Mutations in a minibinder against an Enterococcus sorbitol transporter subunit

The binder covers a surface of the Enterococcus PTS sorbitol transporter subunit IIA where hydrophobic side chains on strands are joined by loops and helices bearing both nonpolar and polar groups. All structures and binding effects described here come from computation, and none has been measured.

Target sequence: MKLKSNWIKDAGGNDKMITGKITAIGEQAIDVNEKLLIFFDESATNGLKPYAIIQDVPKAAEITLQKGDEIRFGDMKYTVNHVGNTALKGLHEIQHASFVFDEVPESDSIVNGVYLSPFEVPQLEVGLTITYPGK

Starting minibinder, 92 residues: SEEFAKGFKGSKRFAQLISDVISLLLDGSDEEIFKKLREAFKDNKEILEVIDKLEEIVKNLPKGNFEEVEEALEKLSTEKLFEFIAELKKQQ

Folding the sequences together gives this model.
């Protein structure tokens, strides 16, 4: 078995899943014409909240993330194709990242972007569990 | 473009730019980055005022008030906002 996953034993650690929960969805956070979701903790600004999905990840500091990892929105599984330079620290400190369900562009990728396949925005609801890889 | 700038604030695209700035400030804002930003915008008083405000806000991150970041960026015209964000990304 050669599954690439932080879910399967890797060097130096146990398999671990870090779970979070969607606590709110901004009225304009999900646009049928856009393949991008903005996630944040409750510190999201008033200008961001209408366009953001609020999550609570109690053990966010334990999230690890690299190309080839898997993120789940409920039971919907996605493969990480690229992790923006600021994404992991944003996830750790304020549970903030932009999930992009599209190809990684040649230039000008989103700085906190986590690019995922398949290229289909998951169906989300308040209370949905999000599963991240972890250490 | 001007059409893109028109109606831009109050959109998801603007929210994404605020998201970018918050992410960049959290990732690694130090005295050297702000020095480089001031050099790049030495002739733009409005952008220099935003830089000063952001440096003050960063001193309190992650405990800082992200509303203050949003308010500071909202004072810039759309053209100046794009110029500032492009330079900030370049300095990372």
């Amino acid at each position: 078995m050669k599954l690439k996953s932080n879910w399967i034993k890797d060097a130096g650690g146990n398999d671990k899943m870090i779970t979070g929960k969607i606590t709110a969805i901004g009225e304009q956070a999900i646009d049928v014409n856009e393949k991008l979701l903005i996630f944040f903790d409750e510190s999201a600004t008033n200008g961001l909240k209408p366009y953001a999905i609020i999550q609570d990840v109690p053990k966010a500091a334990e999230i690890t993330l690299q190309k080839g990892d898997e993120i789940r929105f409920g039971d919907m599984k996605y493969t990480v194709n690229h992790v923006g330079n600021t994404a992991l620290k944003g996830l750790h400190e304020i549970q903030h990242a932009s999930f992009v369900f599209d190809e990684v562009p040649e230039s000008d990728s989103i700085v906190n972007g986590v690019y995922l396949s398949p290229f289909e925005v998951p169906q989300l609801e308040v209370g949905l569990t999000i599963t991240y890889p972890g250490k | 473009s001007e059409e893109f700038a028109k109606g831009f604030k109050g959109s998801k695209r603007f929210a994404q730019l605020i998201s970018d700035v918050i992410s960049l400030l959290l990732d690694g804002s130090d005295e050297e980055i702000f020095k480089k930003l001031r050099e790049a915008f030495k002739d733009n008083k409005e952008i220099l005022e935003v830089i000063d405000k952001l440096e003050e806000i960063v001193k309190n991150l992650p405990k800082g008030n992200f509303e203050e970041v949003e308010e500071a960026l909202e004072k810039l015209s759309t053209e100046k906002l794009f110029e500032f964000i492009a330079e900030l990304k370049k300095q990372q």

The binder's second helix supplies most of the starting interface, running from Lys12, beside target Glu34 and Tyr51, to Asp27, beside target Thr86. Its fifth helix meets the target loop around Thr45. Each candidate is made from, and compared with, the best design so far, called the reference. Mutated residues always belong to the binder.

Relative to the starting design, Lys12 to Leu, Asp20 to Glu and Asp27 to Asn make a better predicted binder. Leu12 gives up lysine's hydrogen bonds and its salt bridge to target Glu34, but lies against target Leu36 and Ile38. The longer Glu20 reaches target Ile110 and hydrogen bonds to the Val111 backbone, which may offset those losses. Asn27 stays against target Thr86. All three mutations are carried forward.

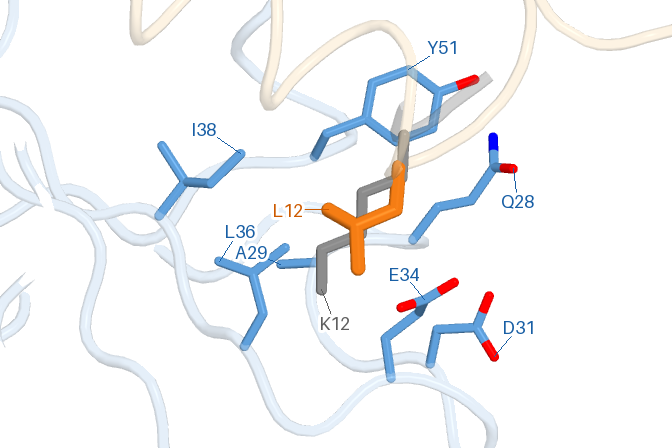
Lys12 to Leu near target Glu34, Leu36 and Tyr51, with the old side chain gray, the new one orange and target residues blue. Each close-up shows one of several predicted models, with close polar atoms joined by dashes; the description keeps to bonds found in a majority of the models.

The candidate with Ser23 to Gln, Leu26 to Ile and Glu67 to Pro is predicted to engage the target far less strongly than the reference. Gln23 hydrogen bonds to target His96 instead of Thr86. Ile26 only grazes target Glu93 and Ile94 and loses the backbone hydrogen bond to target Lys89, perhaps because it branches closer to the main chain than leucine. Pro67 cannot reproduce glutamate's bond to the target Asn46 backbone.

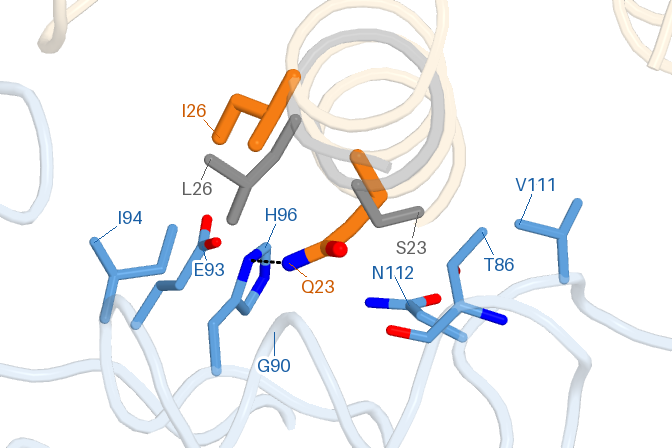
Ser23 to Gln and Leu26 to Ile, with target Thr86, Glu93, Ile94 and His96.

With Arg13 to Gly, Ile22 to Ala and Asp43 to Gly, the binder's modelled hold is weaker. Alanine lacks the reach that lets Ile22 touch target Phe40, and nearby binder Ile18 leaves target Leu48. Positions 13 and 43 have little or no contact to lose, although glycine at 13 could loosen the helix.

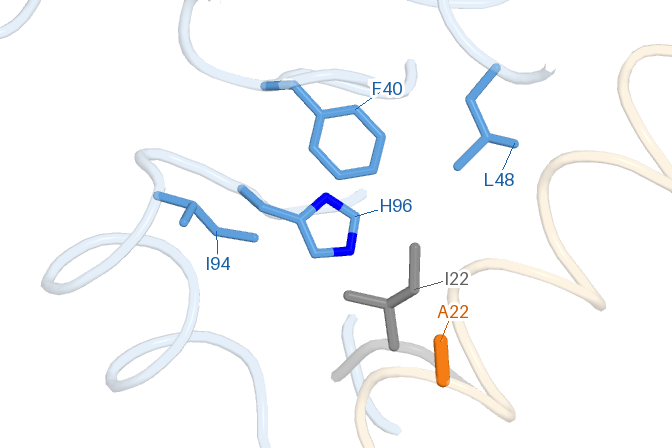
Ile22 to Ala, with target Phe40, Leu48, Ile94 and His96.

Combining Gly10 to Asn, Gln16 to Phe and Leu26 to Lys strongly disfavors predicted binding. The contacts offer little explanation. Asn10 keeps the backbone bond to target Tyr51, Phe16 meets target Leu36 and Ile110 as glutamine does, and Lys26 even adds a salt bridge to target Glu93.

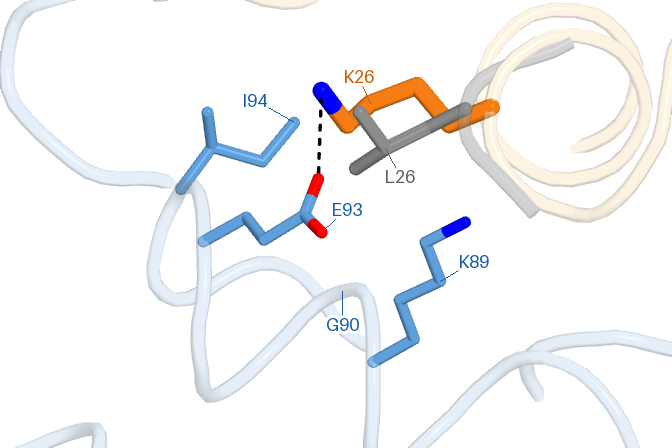
Leu26 to Lys, with target Lys89, Glu93 and Ile94.

For Leu12 to Phe, Gln16 to Glu and Glu20 to Tyr, the computed verdict is strongly unfavorable. Phe12 keeps leucine's partners, but Glu16 withdraws from target Leu36 and Ile110, nonpolar neighbors that offer a charge no compensation. Tyr20 loses the bond to the target Val111 backbone, and binder Ser19 loses its hydrogen bonds to target His96 and Asn112.

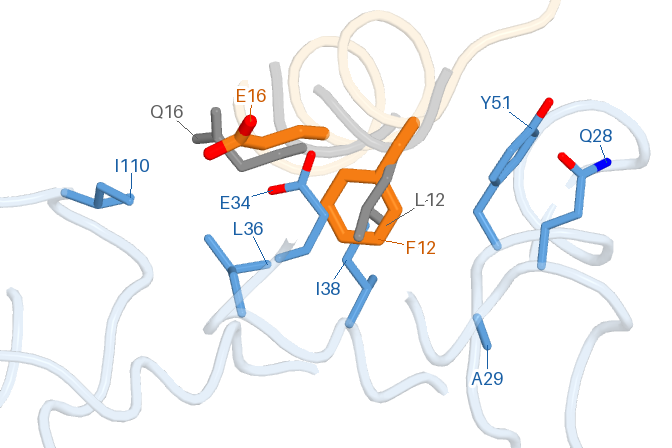
Leu12 to Phe and Gln16 to Glu, with target Glu34, Leu36, Tyr51 and Ile110.

Together, Ser11 to Leu, Glu20 to Tyr and Phe66 to Ala push expected binding sharply downward. The binder cannot be placed reliably, so its new contacts are unknown. In the reference, Ser11 hardly meets the target, Glu20 bonds to target Val111, and Phe66 rests on target Phe40, Ser43 and Ile94, a patch that alanine is probably too small to cover.

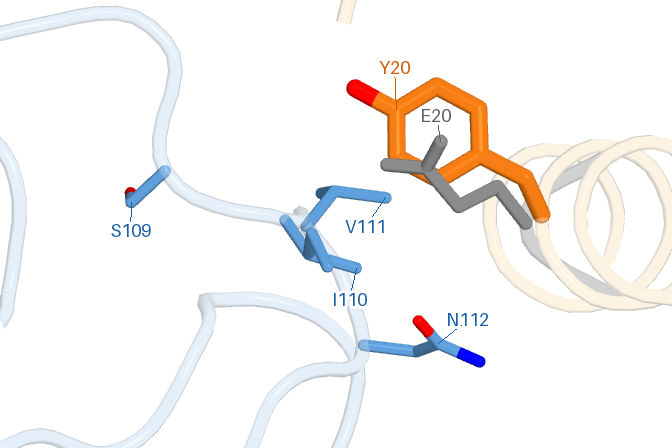
Glu20 to Tyr, with target Ile110, Val111 and Asn112.

Against the reference, Arg13 to Glu, Leu26 to Glu and Glu70 to Ser make a much poorer predicted binder. No dependable bound arrangement emerges. Judging from the reference, the new carboxylates would lie near target Glu34 and Glu93, inviting repulsion, while serine may be too short to keep the hydrogen bond from position 70 to target Thr45.

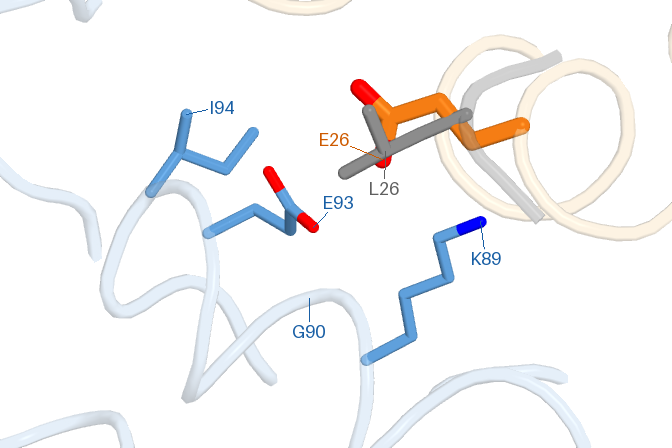
Leu26 to Glu, overlaid on the reference pose, with target Lys89, Glu93 and Ile94.

The candidate carrying Ala15 to Leu, Ser23 to Gly and Phe66 to Leu is expected to engage the target much more weakly. Leu15 reaches target Leu48 while binder Ile18 loses it, suggesting competition for space. Gly23 has no hydroxyl to bond with target Thr86, and Leu66 retains target Phe40 but not the ring's contacts with Ser43 and Ile94.

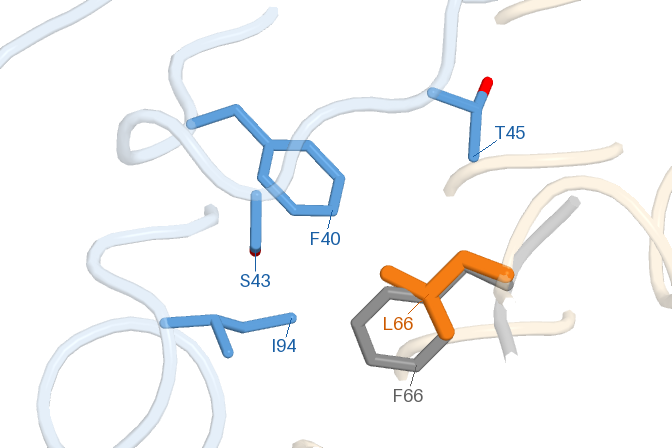
Phe66 to Leu, with target Phe40, Ser43, Thr45 and Ile94.

With Ala15 to Arg, Glu20 to Pro and Phe66 to Tyr, the predicted hold is far weaker. The binder shifts on the target: Arg15 extends to target Gly47 and Leu48, and Tyr66 keeps only target Ile94. Pro20 loses the bond to target Val111 and, lacking an amide hydrogen, may distort the main binding helix.

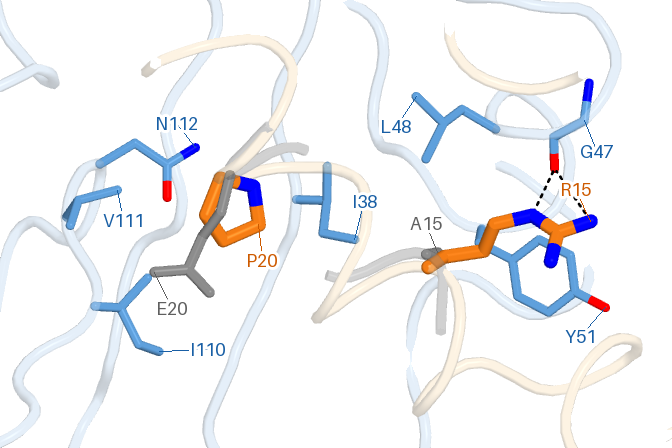
Glu20 to Pro and Ala15 to Arg, with target Gly47, Leu48, Tyr51 and Ile110.

Leu12 to Lys, Ser19 to Thr and Phe66 to Tyr push computed binding upward. Lys12 recovers its salt bridge to target Glu34 and its bonds to the Ala29 and Leu36 backbones, while its hydrocarbon stem lies along target Leu36, Ile38 and Tyr51. Thr19 still hydrogen bonds to target Asn112 and, with its extra methyl group, nestles against target Phe40, Leu48 and His96. Tyr66 touches target Ser43 and Ile94 but not Phe40. Pairing polar bonds with nonpolar packing may explain the gain, though no single mutation can be credited. This candidate becomes the reference.

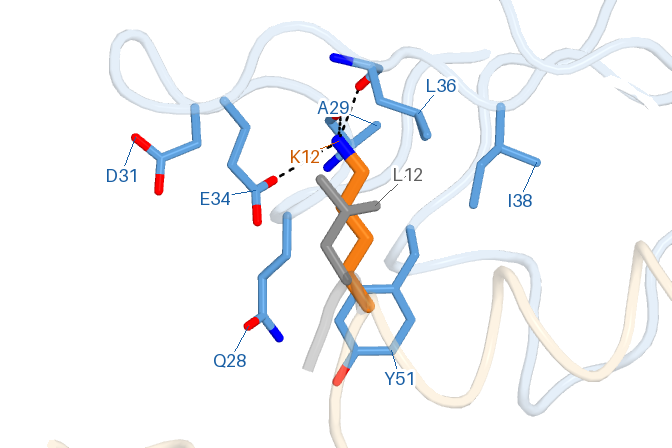
Leu12 to Lys, with target Ala29, Glu34, Leu36, Ile38 and Tyr51.

Introducing Ser11 to Pro, Leu26 to Lys and Ser29 to Ala disfavors modelled binding. Pro11 settles against target Tyr51, but binder Gly10 loses its backbone bond to that tyrosine, possibly because the loop changes shape. Ala29 stays clear of the target. Lys26 again pairs with target Glu93, a reminder that an added salt bridge need not improve a design.

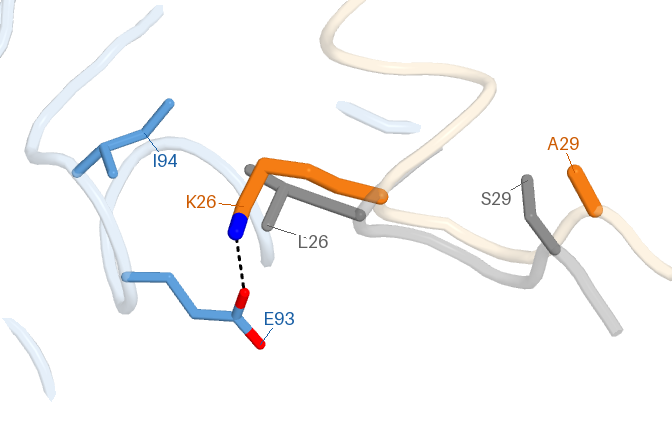
Leu26 to Lys and Ser29 to Ala, with target Glu93 and Ile94.

For Lys12 to Asn, Gln16 to Ile and Asn27 to Leu, the prediction is strongly unfavorable. The short, neutral Asn12 exchanges lysine's whole network for a bond to the target Gln28 backbone. Ile16 cannot form the hydrogen bonds that Gln16 now makes to target Ser98 and Asn112, and position 27 moves from target Thr86 to target Lys89.

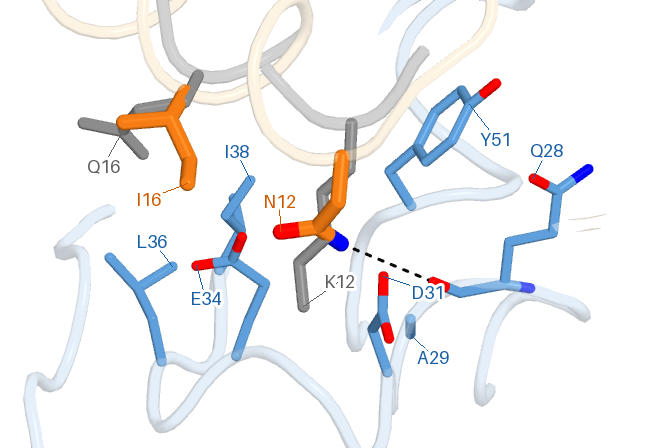
Lys12 to Asn and Gln16 to Ile, with target Gln28, Glu34, Leu36 and Tyr51.

Compared with the reference, Ser11 to Met, Ser23 to Ala and Pro62 to Gly yield a poorer predicted binder. Met11 gains contact with target Tyr51 while binder Gly10 again loses its bond there. Ala23 still touches target Thr86 but lacks serine's hydrogen bond, and Gly62 gives up proline's contact with target Glu93.

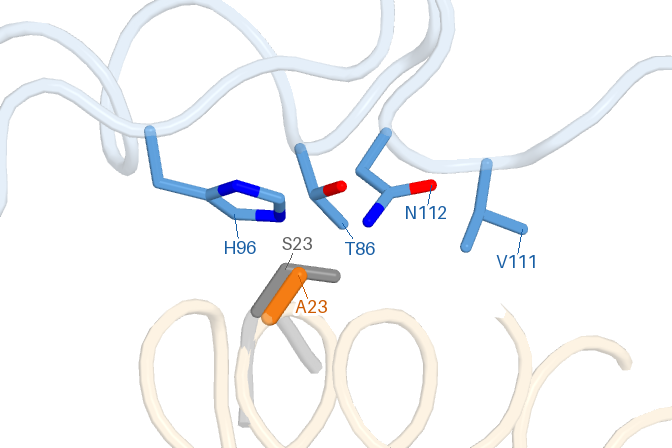
Ser23 to Ala, with target Thr86, His96, Val111 and Asn112.

The candidate with Thr19 to Asp, Glu20 to Ala and Pro62 to Ser is computed to engage the target far less strongly. Its placement is too uncertain to assign contacts. Aspartate would bring a charge to where threonine meets target Phe40 and Leu48, plausibly at a high cost in lost hydration, and Ala20 would offer less surface to target Ile110 and Val111.

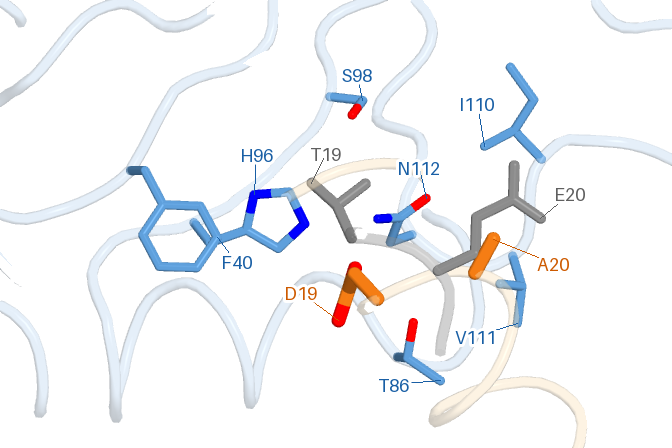
Thr19 to Asp and Glu20 to Ala, overlaid on the reference pose, with target Phe40, His96, Val111 and Asn112.

With Leu26 to Trp, Asn27 to Asp and Tyr66 to Phe, the expected hold is weaker. Despite its size, Trp26 loses target Ile94 and the backbone bond to target Lys89, suggesting a poor fit. The other mutations restore starting residues, with Asp27 forming a salt bridge to target Lys89 and Phe66 regaining target Phe40.

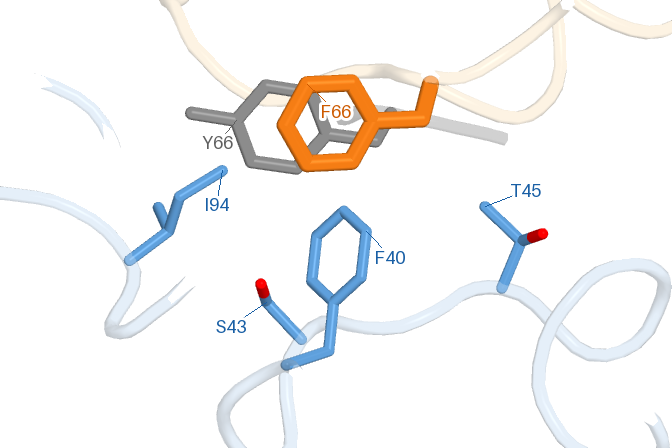
Tyr66 to Phe, with target Phe40, Ser43, Thr45 and Ile94.

The combination of Lys12 to Arg, Ile22 to Arg and Glu70 to Pro strongly disfavors predicted binding. Arg12 preserves lysine's polar bonds but not its packing against target Leu36 and Ile38. Arg22 sets a charged side chain against target Phe40, which isoleucine only brushes. Pro70 loses the hydrogen bond to target Thr45 and may strain the binder's fifth helix.

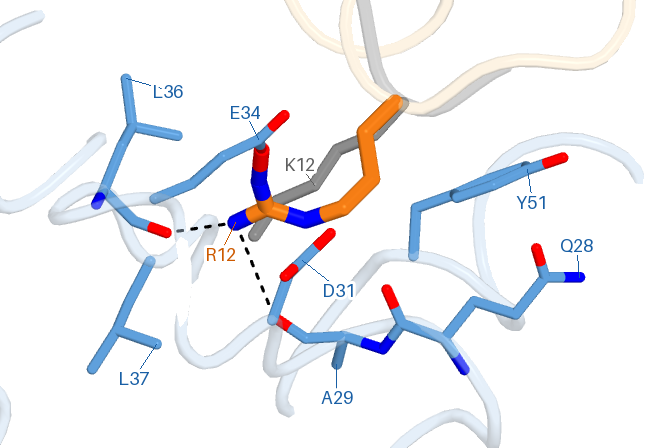
Lys12 to Arg, with target Gln28, Ala29, Glu34, Leu36 and Tyr51.

For Glu20 to Asp, Asn27 to Phe and Glu67 to Arg, the computed effect is highly unfavorable. Phe27 spreads from target Thr86 across to Ile94, but Asp20 no longer reaches target Ile110 and Arg67 loses the bond to the target Asn46 backbone. Binder Thr19 and Ser23 also lose their hydrogen bonds to target Asn112 and Thr86. The wider aromatic contact apparently cannot compensate.

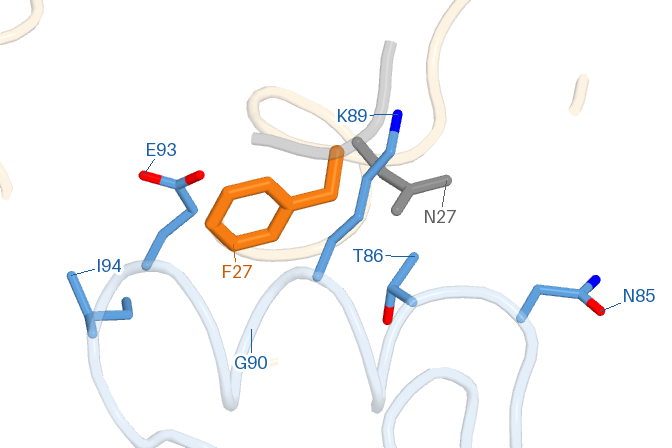
Asn27 to Phe, with target Thr86, Lys89, Gly90, Glu93 and Ile94.

Ala15 to Ile, Ile22 to Leu and Leu26 to Asn push predicted binding downward. Ile15 touches target Tyr51 as alanine does, but binder Ile18 and Thr19 both leave target Leu48. Leu22 loses isoleucine's faint contacts, and polar Asn26 keeps the backbone bond to target Lys89 while giving up target Ile94.

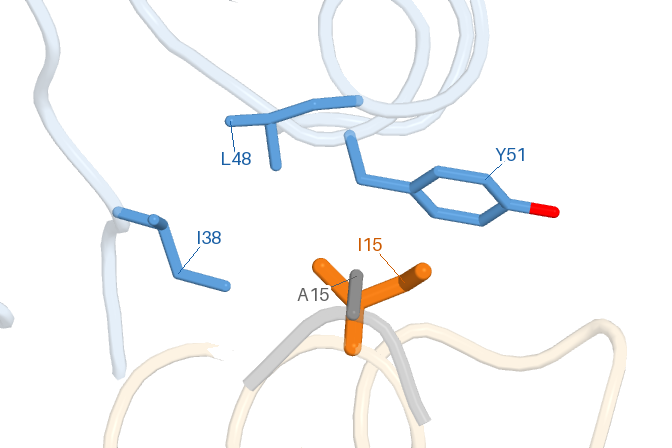
Ala15 to Ile, with target Ile38, Leu48 and Tyr51.

The best design overall is the candidate that brings in Thr19 and Tyr66 while restoring Lys12. Its net mutations are Ser19 to Thr, Asp20 to Glu, Asp27 to Asn and Phe66 to Tyr. It is predicted to bind far better than the start, through a confidently modelled interface.

Final sequence: SEEFAKGFKGSKRFAQLITEVISLLLNGSDEEIFKKLREAFKDNKEILEVIDKLEEIVKNLPKGNYEEVEEALEKLSTEKLFEFIAELKKQQ

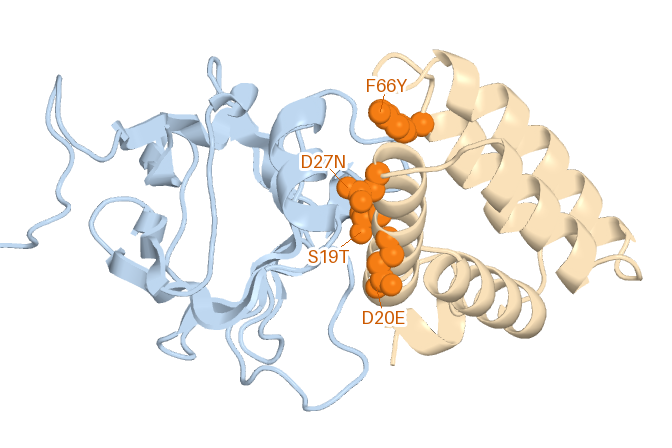
The final complex, with the target pale blue, the binder pale orange and side chains that differ from the start as orange spheres.

Because every candidate carries several mutations, preferences at single positions remain inferences. The predictions favor a second helix that combines nonpolar packing with well-placed hydrogen bonds. Lys12 serves both target Glu34 and the adjoining hydrophobic patch, although leucine is also accommodated. Gln16 and Thr19 supply neutral polar groups to target Asn112, Glu20 has the length to reach target Ile110 and Val111, and Ser23 and Asn27 offer compact polar side chains to target Thr86. Small Ala15 and aliphatic Ile22 and Leu26 are best retained, since every candidate replacing them fares worse. On the fifth helix, the predictions favor an aromatic ring at 66 against target Ile94, and glutamates at 67 and 70 beside target Thr45. They argue against proline or glycine in the contacting helices, bulk at 15, charge at 16, 19, 22 or 26, and replacements at 11 that cost Gly10 its bond to target Tyr51.